Client: The target is gliding motility lipoprotein GldH from Bacteroidales: MRRHTCNLIAIAATMLIMWACGGNDVTYCEFRQLSADGWAYGDTIGFPTTNMTDSIADGHLVVSLRHNNGYPYSNIWLELTRTGNDGTTVRDTVNCVLADLYGRWKGQGFGASYQFSDTLPNAVRLLRGDSITVRHIMRTDTITDIEHLGIMLVP

The starting minibinder is: SGYDYDFYQVNMEEVRIDGKGYVRQEVYLYNDDDPDDEETYEFYIDLDDEDDEEENPRLRRVLERLQ

Co-folded model of the target and the binder:
């Protein structure tokens, strides 16, 4: 019975992440906690769709992330890869501009962290079972100070 | 094409020079498929001079070329 501490930490982390998924109009919402050791250039982050309520959802993808004050860049480039069950692959590059020229964070502050979101301009159709992965494409080996990453679909 | 870059990243650092505050912006221009081809630019943004807080036109021109 040594799971009580782990369960409390997981519950607290889940509650913070699920706050970003609020609202009845969100048709897909998945978040991933990133390692405190950092996000390596070769690490792809997976977002499963197998538990989608509907087999098809239309809308706009929203990229969400939480970072702390230690993040040293004003932006982060992400590559989103969607792969259908037939193996057809679509890749999108996204520039998340996290700070202005004066270094002021654009995300909403929560304690020592900032929650940033950006809605992609093109509508997509997401099918249950599609694969969504994300990697960073910054010119650096390992990104630090990104705490979690989320993908949402909004109509 | 050494000026035709698709990506950029900006390192930010607050620095103090002779008691005045600045943000140093290090802009790296690069392409994902060529690890040896990059350009680097450095700009200082004055935190204390509102009249000089106009967009840095050189930095903006660099970033706009990525558009």
């Amino acid at each position: 019975m040594r799971r009580h501490t782990c369960n409390l930490i997981a519950i607290a982390a889940t509650m913070l992440i699920m706050w970003a998924c609020g609202g009845n109009d969100v048709t897909y919402c998945e978040f991933r906690q990133l390692s405190a050791d950092g996000w390596a250039y070769g690490d792809t982050i997976g977002f499963p769709t197998t538990n989608m309520t509907d087999s098809i959802a239309d809308g706009h993808l929203v990229v969400s992330l939480r970072h702390n004050n230690g993040y040293p860049y004003s932006n982060i480039w992400l590559e989103l890869t969607r792969t259908g069950n037939d193996g057809t692959t679509v890749r999108d590059t996204v520039n998340c501009v996290l700070a202005d020229l004066y270094g002021r964070w654009k995300g909403q502050g929560f304690g020592a962290s900032y929650q940033f979101s950006d809605t992609l301009p093109n509508a997509v159709r997401l099918l249950r079972g599609d694969s969504i992965t994300v990697r960073h494409i910054m010119r650096t080996d390992t990104i630090t100070d990104i705490e979690h990453l989320g993908i949402m679909l909004v109509p | 094409s050494g000026y035709d870059y698709d990506f950029y990243q900006v390192n930010m650092e607050e620095v103090r020079i002779d008691g005045k505050g600045y943000v140093r912006q290090e802009v790296y221009l690069y392409n994902d498929d060529d690890p040896d081809d990059e350009e680097t630019y450095e700009f200082y943004i004055d935190l204390d001079d509102e009249d000089d807080e106009e967009e840095n036109p050189r930095l903006r021109r660099v970033l706009e070329r990525l558009q």

Consultant: However plausible, all structures and binding effects here are computed, not measured.

Client: The first trial is Q9D+V10I. Q9 touches target M138 and hydrogen-bonds to R139's backbone, while V10's backbone bonds to target S74 and N75.

Consultant: The predicted loss is large, with no reliable placement of the binder. Aspartate may be too short to replace glutamine, but neither mutation is tested alone.

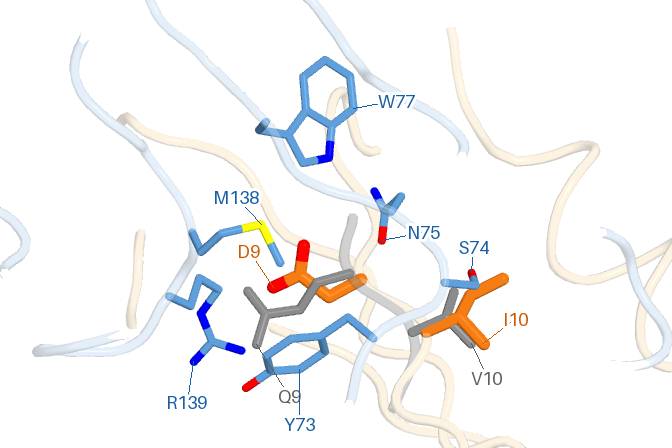
Q9D+V10I near target S74, N75 and R139, with old side chains gray, new ones orange and target residues blue. These views use one predicted model apiece and draw its polar contacts as dashes; only those that persist from model to model count as bonds in the text.

Client: What about F7L+M12Y? F7 lies against target W77, T93 and I137, and M12 nestles among target S74, A99, G103 and W105.

Consultant: The calculation strongly disfavors it and gives no dependable pose. Tyrosine might crowd methionine's niche, and leucine might cover less surface than phenylalanine.

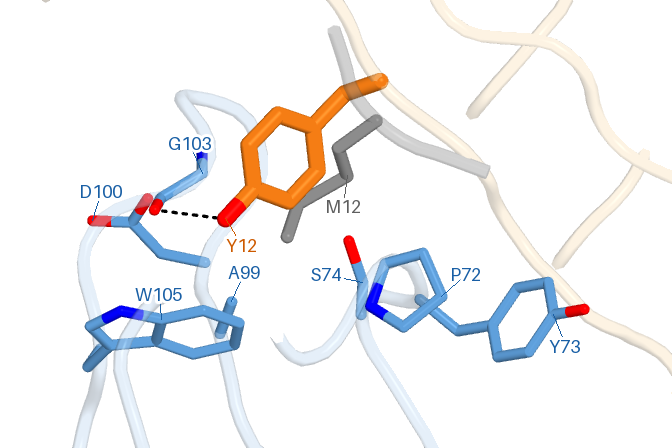
M12Y among target S74, A99, G103 and W105.

Client: And D32E+N56R? Loop residue D32 grazes target I137, and helix residue N56 grazes target L101.

Consultant: The modelled interface improves, making this the current lead. E32 contacts target I137, hydrogen-bonds to Y41 and forms a salt bridge with R135. R56 meets target L101 and hydrogen-bonds to Y102. Longer reach plausibly helps at either position.

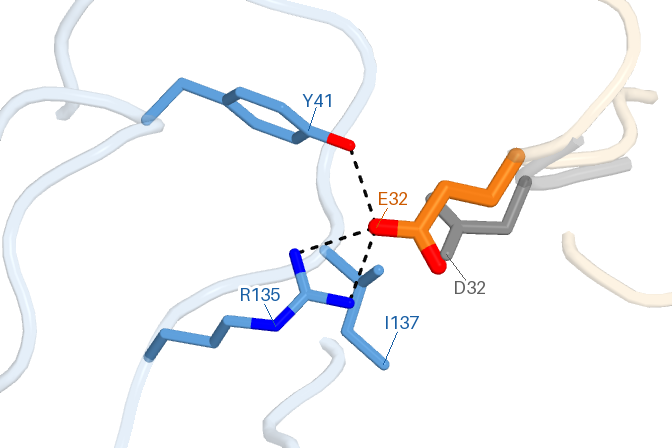
D32E beside target Y41, R135 and I137.

Client: Next is Y30I+L59M. Y30, on strand 2, hydrogen-bonds to target I137's backbone and covers M138 and R139. Helix residue L59 touches target L101.

Consultant: This brings a large predicted loss. Without a trustworthy pose, contacts cannot show which mutation is responsible.

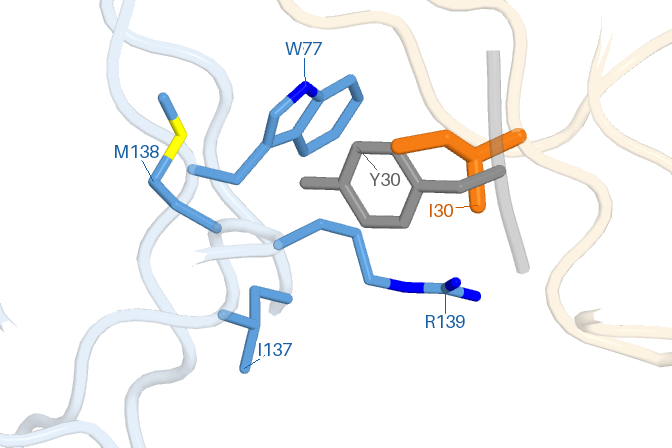
Y30I beside target I137, M138 and R139.

Client: How does Y8I+D49V fare? Y8, on strand 1, rests against target N75 and hydrogen-bonds to N95. Loop residue D49 skims target Y102.

Consultant: The modelled interaction gets weaker. I8 keeps the backbone bonds to target N75 and W77 but loses tyrosine's side-chain contacts, suggesting that the ring and hydroxyl matter. Binder Y30 and N31 also lose hydrogen bonds, while V49 stays peripheral.

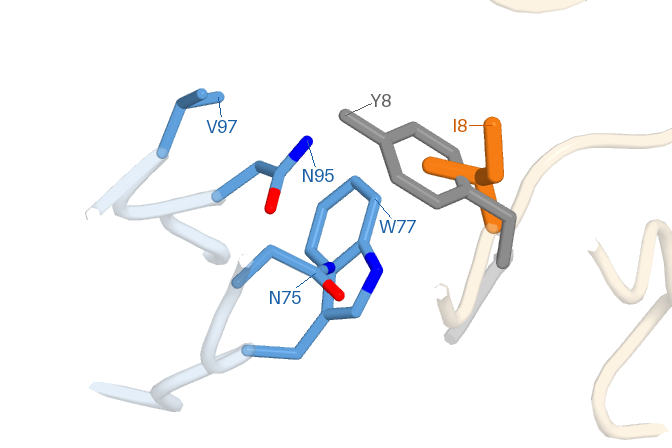
Y8I near target N75, W77 and N95.

Client: What of F7Y+L59P? F7 contacts target W77 and I137, and L59 contacts target L101.

Consultant: It is heavily disfavored by the calculation, and no credible pose emerges. Proline could disrupt the binder's helix, though F7Y may contribute.

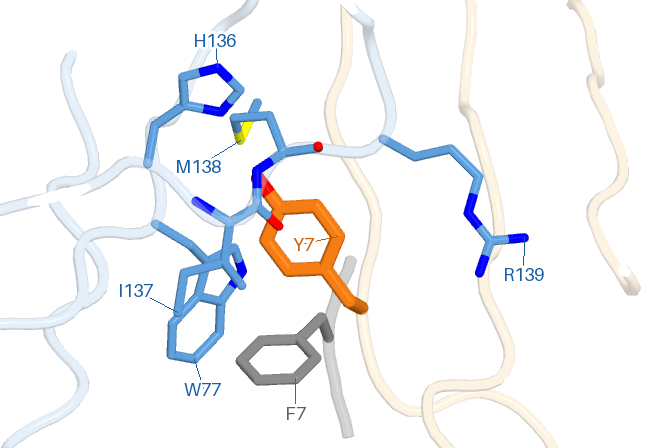
F7Y laid onto the earlier design's pose, near target W77 and I137.

Client: Suppose we combine F7Y+Y8I, changing the rings that face target W77 and I137, and N75 and N95, respectively.

Consultant: The modelled interface deteriorates sharply. I8 again loses the bond to target N95. Y7 bonds to the backbone of target I137 and R139, while binder Y30 loses its I137 bond. The tyrosines might compete, although that bond also disappears with Y8I+D49V.

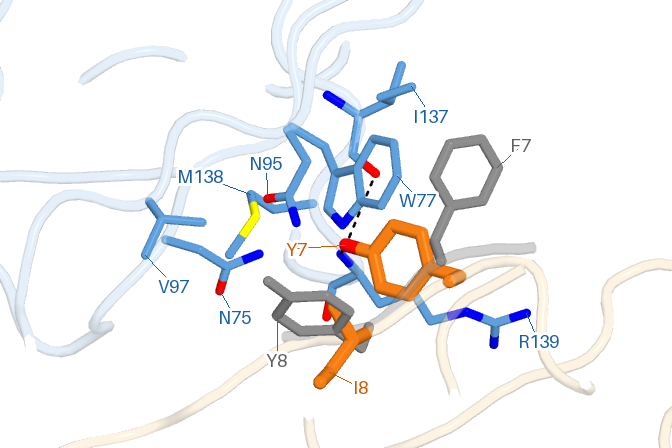
F7Y+Y8I near target W77, N95, I137 and R139.

Client: And M12L+Y30E? M12 occupies the niche by target A99 and W105, and Y30 lies along target I137 to R139.

Consultant: A large loss is predicted, with the binder's position unresolved. Branched leucine may fit the niche poorly, or glutamate may suit the partly nonpolar patch less than tyrosine.

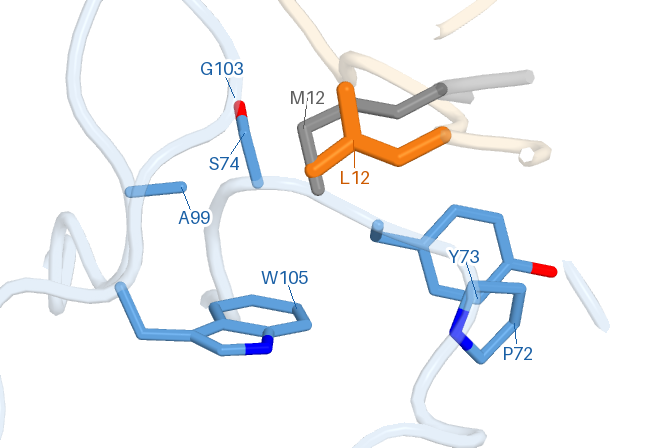
M12L among target S74, A99 and W105.

Client: Consider E32Y+E50F. E32 engages target Y41, R135 and I137, while loop residue E50 brushes target Y102.

Consultant: The modelled interaction gets much weaker. Y32 still bonds to target Y41, and F50 leans on target Y102, but the R135 salt bridge is gone, as is binder Y30's bond to target I137. Removing the negative charges probably costs more than the rings return.

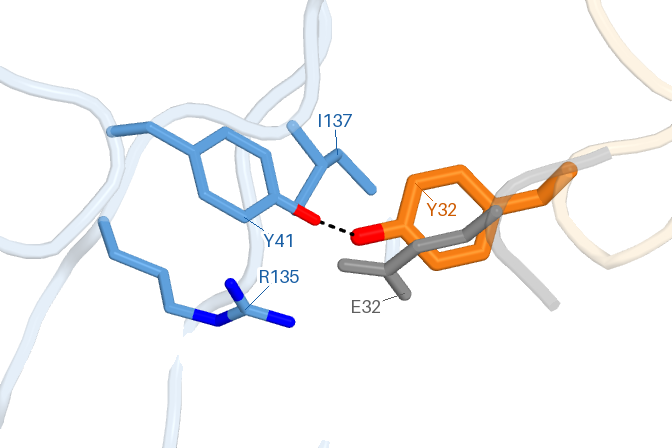
E32Y beside target Y41, R135 and I137.

Client: What happens with N11R+L66V? N11, on strand 1, touches target Y73, and L66, near the binder's end, has no lasting contact.

Consultant: There is a predicted gain, and both mutations join the current lead. R11 spans target P72 and Y73, while V66 makes no consistent contact. Arginine's long chain may cover those rings better, but its effect is not isolated, and binder F43 and I45 also pick up target L101.

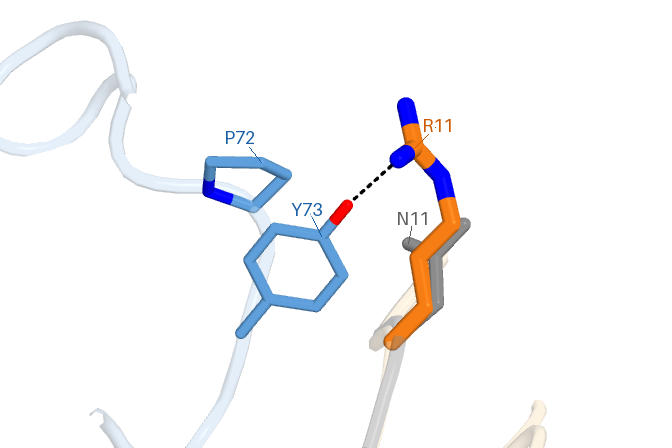
N11R beside target P72 and Y73.

Client: Then Y8I+R58M? Y8 contacts target N75, W77 and N95, and helix residue R58 touches target R104.

Consultant: The calculation disfavors it. The pose shifts, I8 keeps only backbone bonds, and M58 leaves the target. The missing tyrosine is again a likely cause.

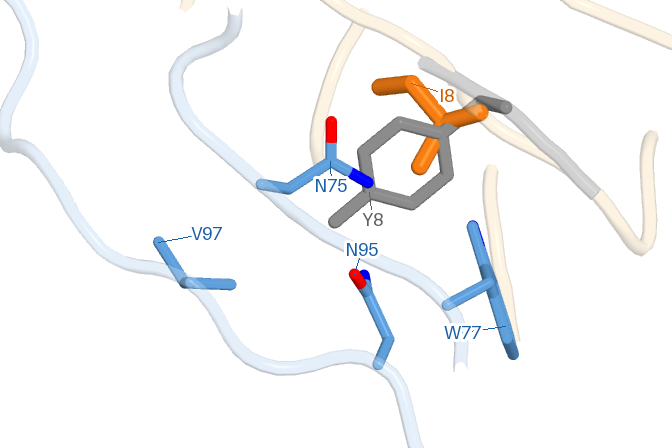
Y8I facing target N75, W77 and N95.

Client: How about Y8P+R60K? Y8 has those same partners, and helix residue R60 has no stable one.

Consultant: Here the predicted loss is large. P8 touches target W77 but loses the N95 bond, and K60 reaches target N69. Proline probably also strains the binder's strand.

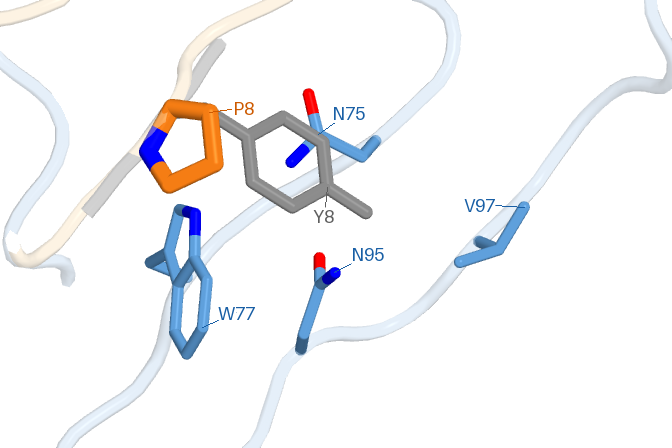
Y8P near target N75, W77 and N95.

Client: And Q9F+D51G? Q9 sits against target Y73, M138 and R139, bonding to R139's backbone. Loop residue D51 hardly reaches target R104.

Consultant: The modelled interface deteriorates greatly. F9 keeps those neighbors without the hydrogen bond, and G51 has no regular contact. Position 9 may need a polar tip, though glycine could also loosen the loop.

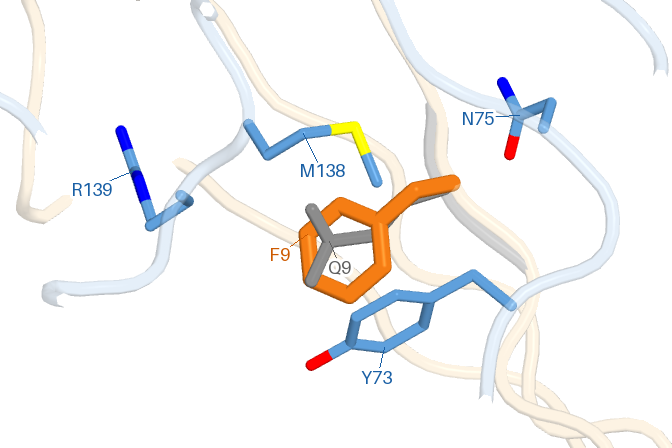
Q9F beside target Y73, M138 and R139.

Client: What does V23S+P57D do? V23, on strand 2, touches target Y102, while helix residue P57 has no persistent contact.

Consultant: It is favored by the calculation and becomes the current lead. S23 only grazes target Y102 and D57 stays off the target, so their contacts don't explain it. Replacing proline might settle the helix, where binder R56 regains contact with target L101 and a bond to Y102.

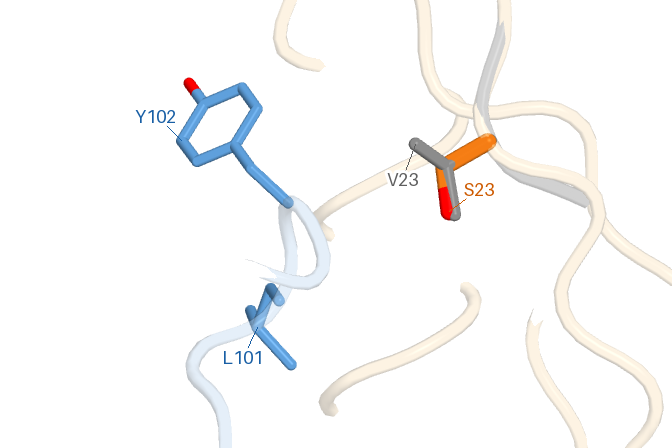
V23S near target L101 and Y102.

Client: Now take Q9E+Y30I. Both original residues touch target M138 and R139 and hydrogen-bond to that loop's backbone.

Consultant: Predicted binding is about unchanged, so the current lead stays. E9 retains glutamine's contacts and adds a salt bridge to target R139, while I30 touches only R139. The new charge pair may offset the lost ring.

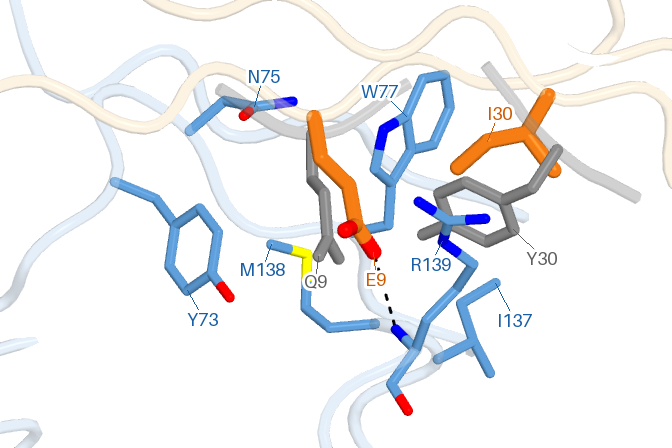
Q9E+Y30I near target Y73, I137, M138 and R139.

Client: And Q25Y+R56N? Q25, on strand 2, bonds to target L101's backbone, and R56 lies across target L101 and Y102.

Consultant: The modelled interaction weakens. Y25 bonds to the backbone of target D100, L101 and G103. N56 keeps the hydrogen bond to target Y102, but neither it nor binder L47 now rests against that residue. Lost packing may outweigh the added bonds.

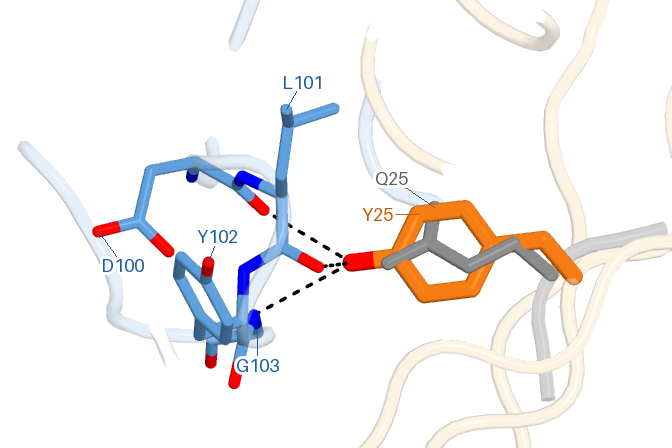
Q25Y beside target D100, L101, Y102 and G103.

Client: Which design ranks highest overall?

Consultant: The one carrying D32E+N56R, N11R+L66V and V23S+P57D, with a confidently modelled interface and a large predicted gain over the start: SGYDYDFYQVRMEEVRIDGKGYSRQEVYLYNEDDPDDEETYEFYIDLDDEDDEEERDRLRRVLERVQ

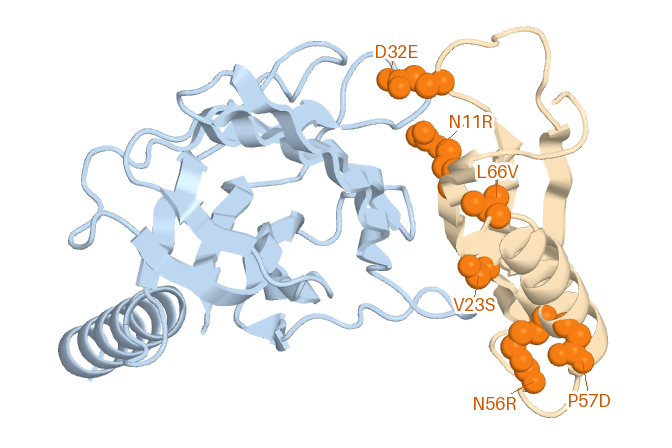
The final complex, with the target pale blue, the binder pale orange and side chains that differ from the start as orange spheres.

Client: So what does this target want from a binder?

Consultant: The predictions favor a binder strand whose backbone bonds to target P72, S74, N75 and W77. Along it, they prefer phenylalanine at 7 against target W77 and I137, tyrosine at 8 reaching target N95, and glutamine or perhaps glutamate at 9 for target R139. Arginine at 11 covers target P72 and Y73, and flexible methionine at 12 fills the niche by target W105.

On one flank, they favor binder Y30 along target I137 to R139, though isoleucine is tolerated alongside E9, and glutamate at 32 for target R135. On the other, binder R56, L47 and L59 offer long or nonpolar side chains to target L101 and Y102.

They argue against proline at binder positions 8 and 59, losing the ring at 8 or the charge at 32, aspartate or phenylalanine at 9, and leucine or tyrosine at 7 or 12. Since every trial pairs two mutations, these single-position preferences remain inferences.